Engineer: What is the target, and where is the site?

Analyst: It is a bacterial 2-deoxy-D-gluconate 3-dehydrogenase, possibly just one domain. The site combines a strand, its flanking loops and a neighboring helix, and the binder is a nanobody. Every structure and outcome here is a computational prediction, not an experimental measurement.

Engineer: Here is the target sequence: MAEFGHIDILVNNAGLIRREDALAFSEKDWDDVMNLNIKSVFFMSQAAAKHFIAQGSGGKIINIASMLSFQGGIRVPSYTASKSAVMGVTRLLANEWAKHNINVNAIAPGYMGDQQYPAAARRRAA

And the starting nanobody: DVQLVESGGGLVQPGGSLRLSCAASESRIIFLSSAWYRQGPGEQRELVAVILYSGTTKYADSVKGRFTISRDNAKNMVYLLMSNLRPEDTAVYYCNRAGVEPWGQGTQVTVSS

How do they meet?

Analyst: Numbering sequentially along each chain, the nanobody's CDR1 residues R28, I30 and L32 form backbone hydrogen bonds along target D8 to V11, as in a β-sheet. CDR2 leans on the helix. This design is our first reference, and each step modifies the current reference.

Engineer: What does S27->Y + L52->S + E101->K do?

Analyst: It ranks worse, with no reliable pose. Binder S27 and E101 contribute little contact, whereas L52 rests on target L36. Serine may sacrifice that nonpolar contact, though the replacements cannot be separated.

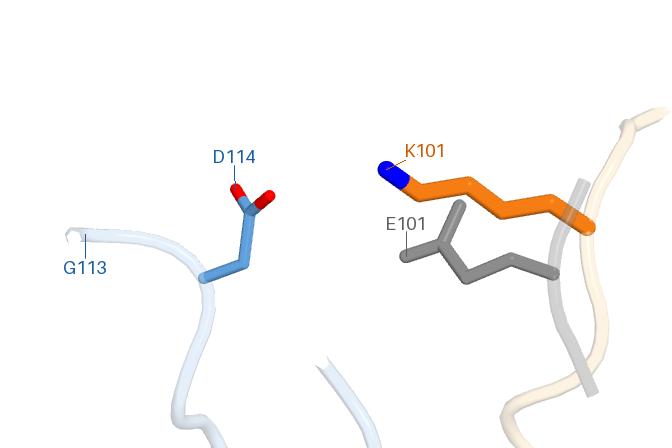
E101->K near target G113 and D114, with the old side chain gray, the new one orange and target residues blue. Dashes in these pictures mark polar contacts in a single prediction; some don't hold up in repeat predictions, and the text doesn't count them.

Engineer: And F31->Q + L32->N + Y53->R?

Analyst: The calculation disfavors it and finds no convincing pose. In the reference, F31 lies against target V11 and N13, L32 against N12, S40, V41 and M44, and Y53 against M44. Polar replacements probably suit this largely nonpolar surface poorly.

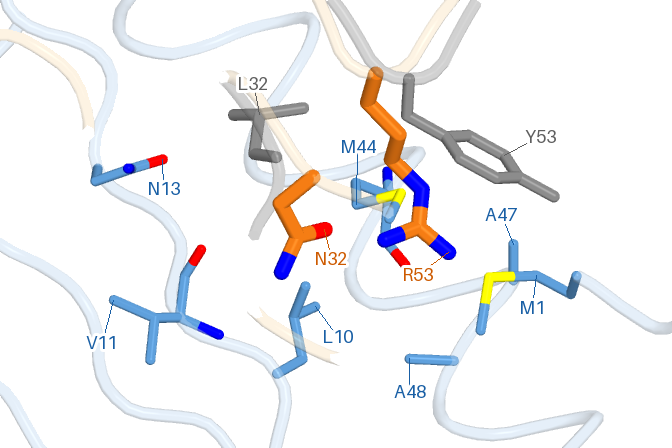
L32->N + Y53->R overlaid on the earlier pose, near target V11, N13 and M44.

Engineer: How about R28->T + I29->P + L32->F?

Analyst: It scores below the reference, its placement uncertain. Threonine cannot keep R28's salt bridge to target D8, proline could distort the strand where I29 touches target I9, and phenylalanine may crowd L32's space.

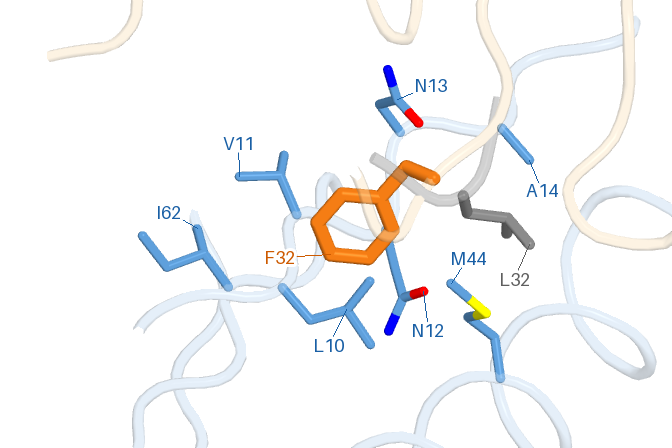
L32->F overlaid on the earlier pose, near target V11, N12 and M44.

Engineer: What comes of I30->R + L52->E + A98->T?

Analyst: Affinity is expected to fall, and no dependable pose emerges. Binder I30 nestles among target M1, F4, I7 and L10, while L52 meets L36, so charges there are plausibly unwelcome. The effect of changing A98, beside target N13, is unresolved.

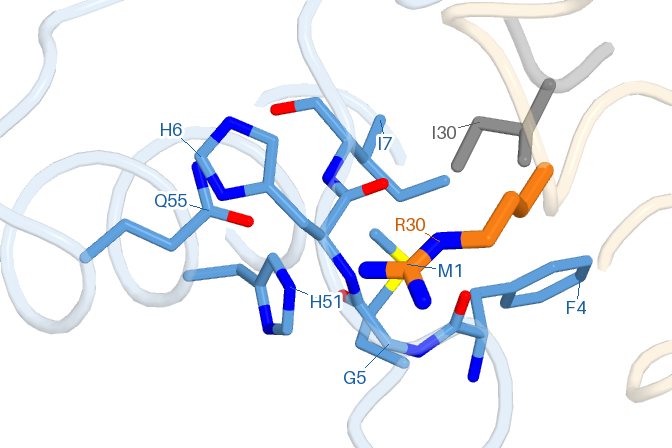
I30->R overlaid on the earlier pose, near target M1, F4 and I7.

Engineer: Take R28->K + L32->I + S33->E.

Analyst: That ranks worse and cannot be placed with confidence. Lysine keeps the charge facing target D8, but isoleucine branches closer to the backbone than L32, and glutamate adds charge where S33 bonds to target N13. Any of the changes could be responsible.

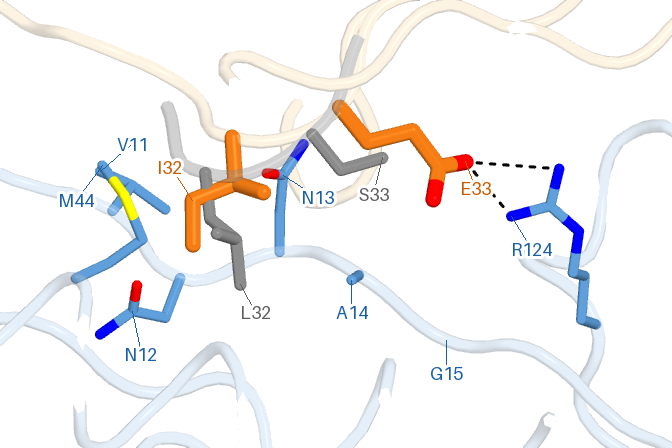
L32->I + S33->E near target V11, N13 and M44.

Engineer: What about L52->I alone?

Analyst: It is favored by the calculation and becomes the reference. Like leucine, this CDR2 isoleucine contacts target L36, but the pose shifts and binder I30 also reaches target M44. The different branching may seat the nanobody more snugly.

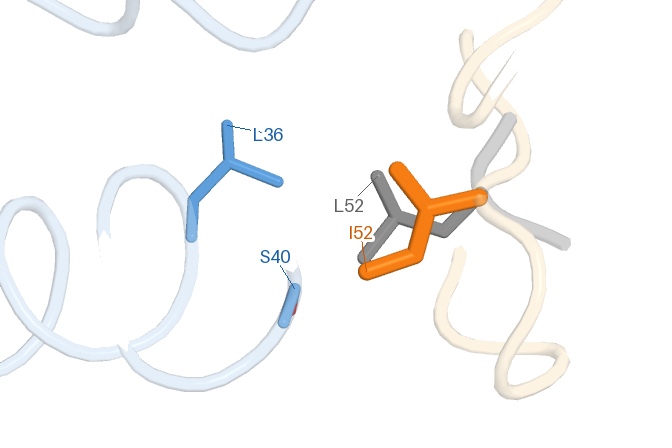
L52->I near target L36 and S40.

Engineer: How does R28->F + L32->Q + R97->Y fare?

Analyst: It scores below the reference. F28 keeps the backbone pairing but loses arginine's hydrogen bond to target H6. Q32 gains hydrogen bonds to target N13, A14 and S40 while leaving V41 and M44, and Y97 only grazes N13, where R97 made a hydrogen bond. The new polar contacts apparently do not repay the losses.

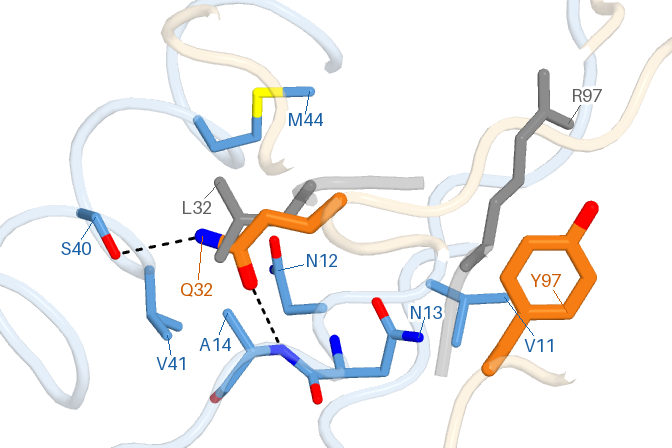
L32->Q + R97->Y near target N13, A14, S40 and M44.

Engineer: And Y53->Q by itself?

Analyst: It ranks far worse, without a trustworthy pose. The reference's tyrosine lies against target M1 and M44 and hydrogen-bonds to M1's backbone. Glutamine can also form hydrogen bonds, so the missing ring is the likelier problem.

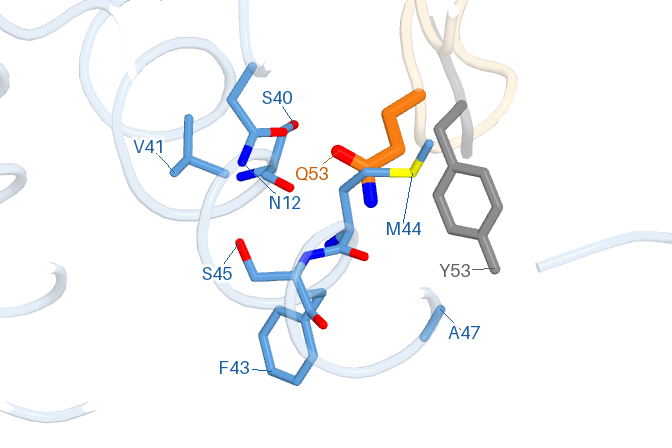
Y53->Q overlaid on the earlier pose, near target S40, M44 and A47.

Engineer: What happens with R28->N + I29->V + S33->I?

Analyst: This is expected to enhance affinity, so all three carry forward. N28 trades contact with target H6 for a side-chain hydrogen bond to D8, and V29 still touches I9. I33 retains the backbone bond to target N13 and adds packing against N13, A14 and L36. Binder Y53 loses target M1, and this step alone cannot apportion credit.

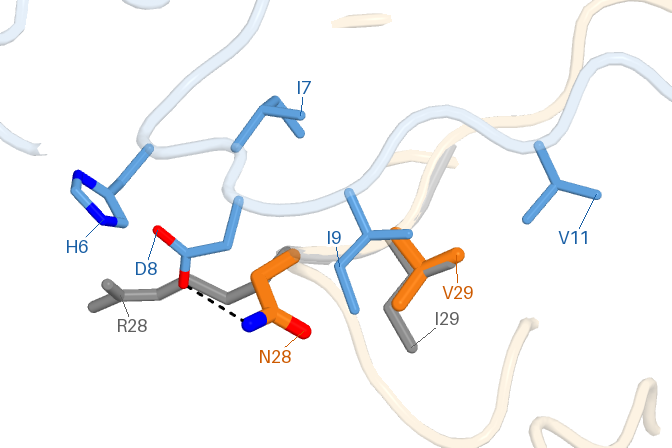
R28->N + I29->V near target H6, D8 and I9.

Engineer: Consider S27->E + L32->Y + V100->L.

Analyst: The calculation strongly disfavors it. Y32 keeps the backbone bonds but loses target N12 and V41 as the pose shifts, suggesting that the ring fits poorly. E27 finds no lasting partner, and binder position 100 moves from target M67 to I64.

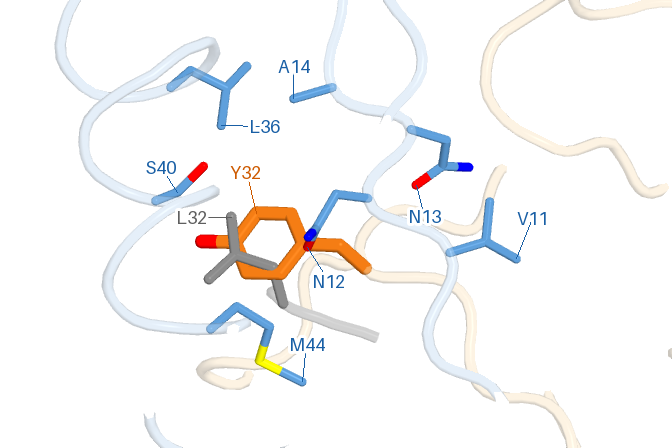
L32->Y near target N12, S40 and M44.

Engineer: And L32->I + I33->T + R97->F?

Analyst: It scores far below the reference, with no credible pose. Isoleucine reshapes the side chain against target V41 and M44, and threonine offers L36 less nonpolar surface; either may hurt. Binder R97 only brushes target N13 in the reference.

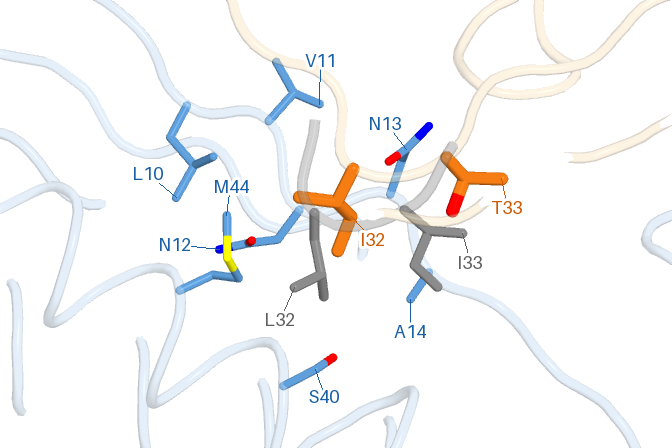
L32->I + I33->T near target N13, A14 and M44.

Engineer: What does the reversion I33->S show?

Analyst: It ranks worse. Serine regains a side-chain hydrogen bond to target N13 but gives up the packing against N13, A14 and L36. This isolates a predicted benefit of isoleucine, probably from covering that patch.

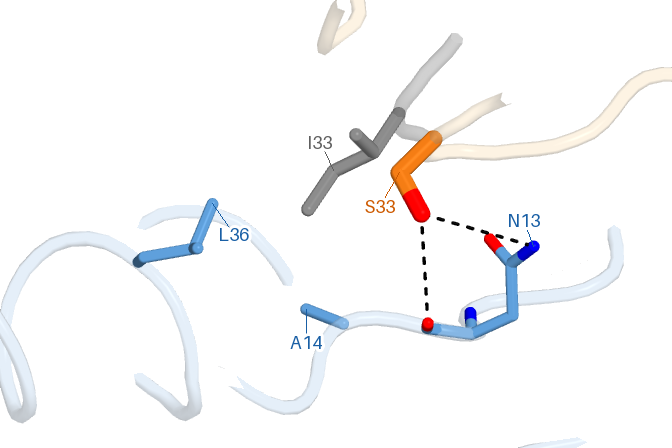
I33->S near target N13, A14 and L36.

Engineer: How about N28->V + I33->W + V100->I?

Analyst: A large reduction in affinity is predicted, and the pose is unresolved. Valine cannot make N28's side-chain bond to target D8, and tryptophan may overfill I33's space. The change beside target M67, at binder position 100, is more conservative.

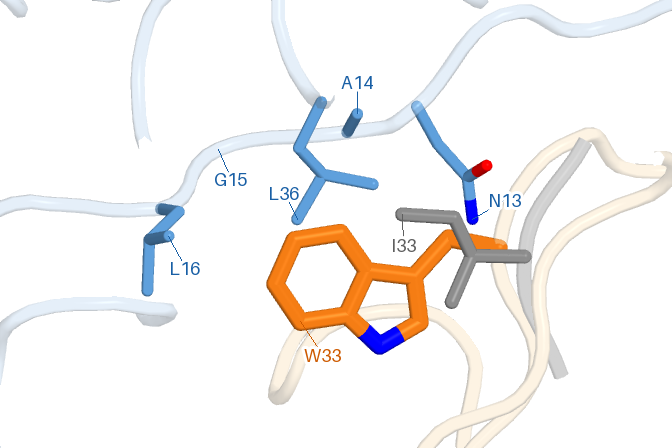
I33->W near target N13, A14 and L36.

Engineer: What of I30->D + L32->A + Y53->M?

Analyst: It ranks far worse and yields no reliable placement. All three original side chains touch target M44. Aspartate brings charge to that hydrophobic cluster, alanine shortens the reach and methionine removes the ring, so the cluster likely suffers.

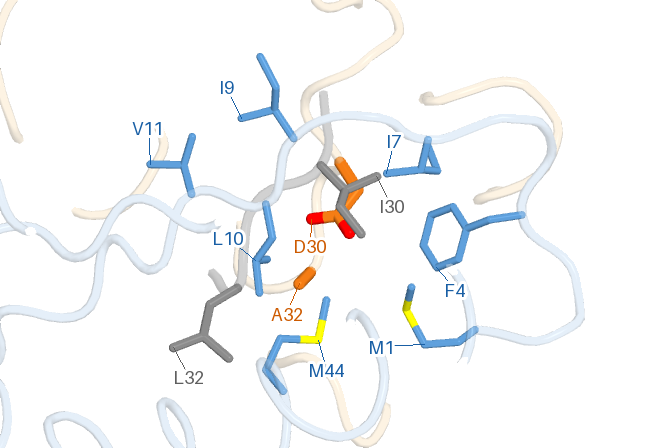
I30->D + L32->A overlaid on the earlier pose, near target F4, L10 and M44.

Engineer: And V29->I + F31->D + Y53->F?

Analyst: This is heavily disfavored by the calculation, with the pose in doubt. Isoleucine already suited target I9 in earlier references, and F53 keeps a ring for M44. Replacing F31's ring with a charge beside target V11 is the leading suspect, though the lost tyrosine hydroxyl could matter.

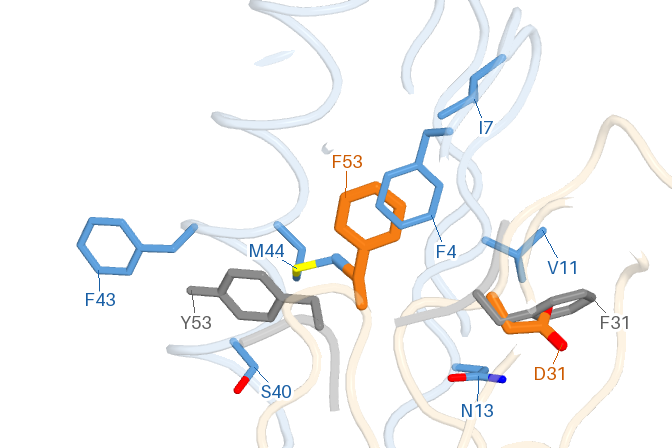
F31->D + Y53->F near target V11, N13 and M44.

Engineer: What does V100->Y do alone?

Analyst: It scores about level, so the reference stays. This CDR3 position gives up target M67 and only skims I64, while the shifted pose brings binder Y53 against target F4. These changes may offset each other.

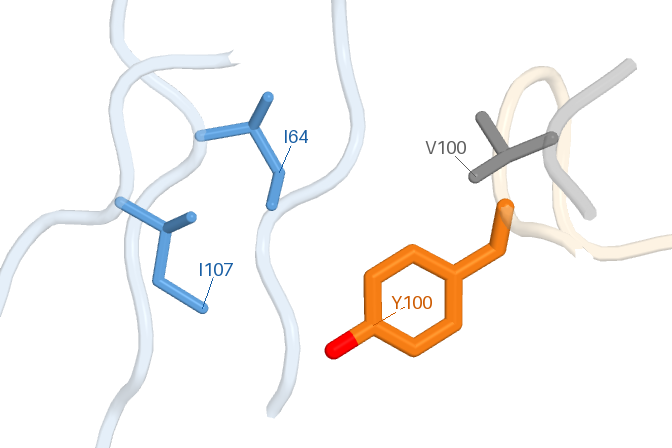
V100->Y near target I64 and I107, with the old binder overlaid on the new pose.

Engineer: And R97->K?

Analyst: The ranking is essentially unchanged, and arginine stays. Both positive side chains sit at the fringe of target N13. Binder I30 loses target M1, at no evident cost.

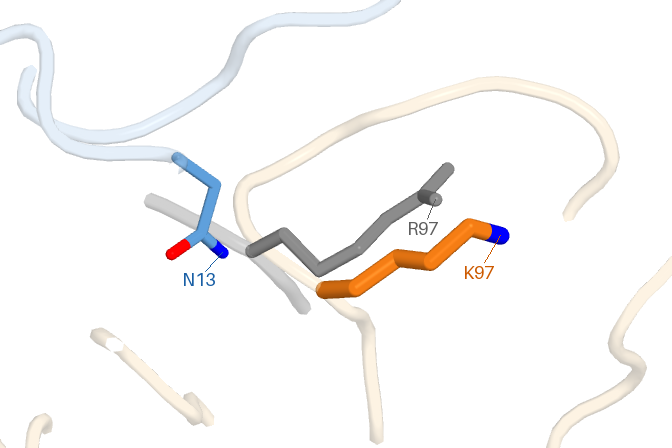
R97->K near target N13.

Engineer: How does G55->H + V100->Y + E101->T come out?

Analyst: It scores above the reference and replaces it. In a shifted pose, binder position 100 exchanges target M67 for N13, I64 and Y117. Binder positions 55 and 101 make no persistent target contact before or after. Since tyrosine alone was neutral, one or both may help position it, but the contacts do not show how.

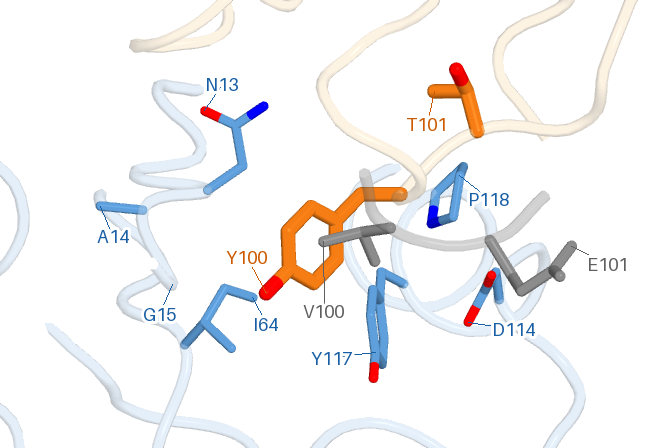
V100->Y + E101->T near target N13, I64 and Y117.

Engineer: Where does that leave the design?

Analyst: That variant is the best overall, ranking far better than the start, with moderate confidence in its modelled interface. It carries R28->N + I29->V + S33->I + L52->I + G55->H + V100->Y + E101->T.

Its sequence is: DVQLVESGGGLVQPGGSLRLSCAASESNVIFLISAWYRQGPGEQRELVAVIIYSHTTKYADSVKGRFTISRDNAKNMVYLLMSNLRPEDTAVYYCNRAGYTPWGQGTQVTVSS

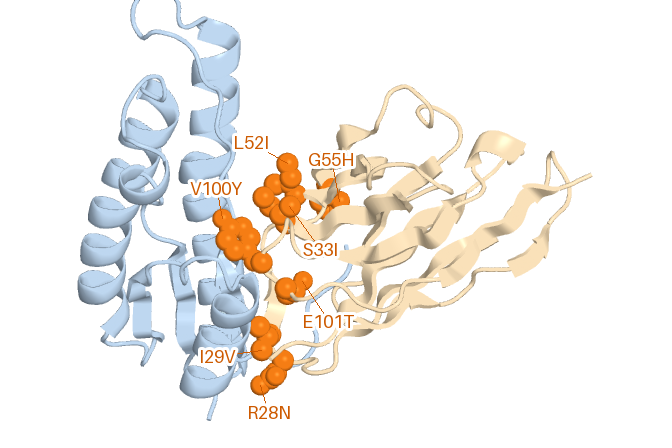
The final complex, with the target pale blue, the nanobody pale orange and side chains that differ from the start as orange spheres.

Engineer: So what does this target want from a binder?

Analyst: The predictions favor a CDR1 backbone paired along target D8 to N13, with mostly hydrophobic side chains. That means I30 against target F4, I7, L10 and M44, F31 over V11, L32 against V41 and M44, and I33 over A14 and L36. At the edge, binder N28 supplies a polar partner for target D8.

In CDR2, they favor I52 against target L36 and Y53's ring against M44. In CDR3, they favor Y100 only alongside H55 and T101 among the variants tried. Avoid serine at binder position 33 and glutamine at 53, each disfavored on its own. Charges at binder positions 30 and 31, tryptophan at 33 and departures from L32 also look risky, though that evidence comes only from combined replacements.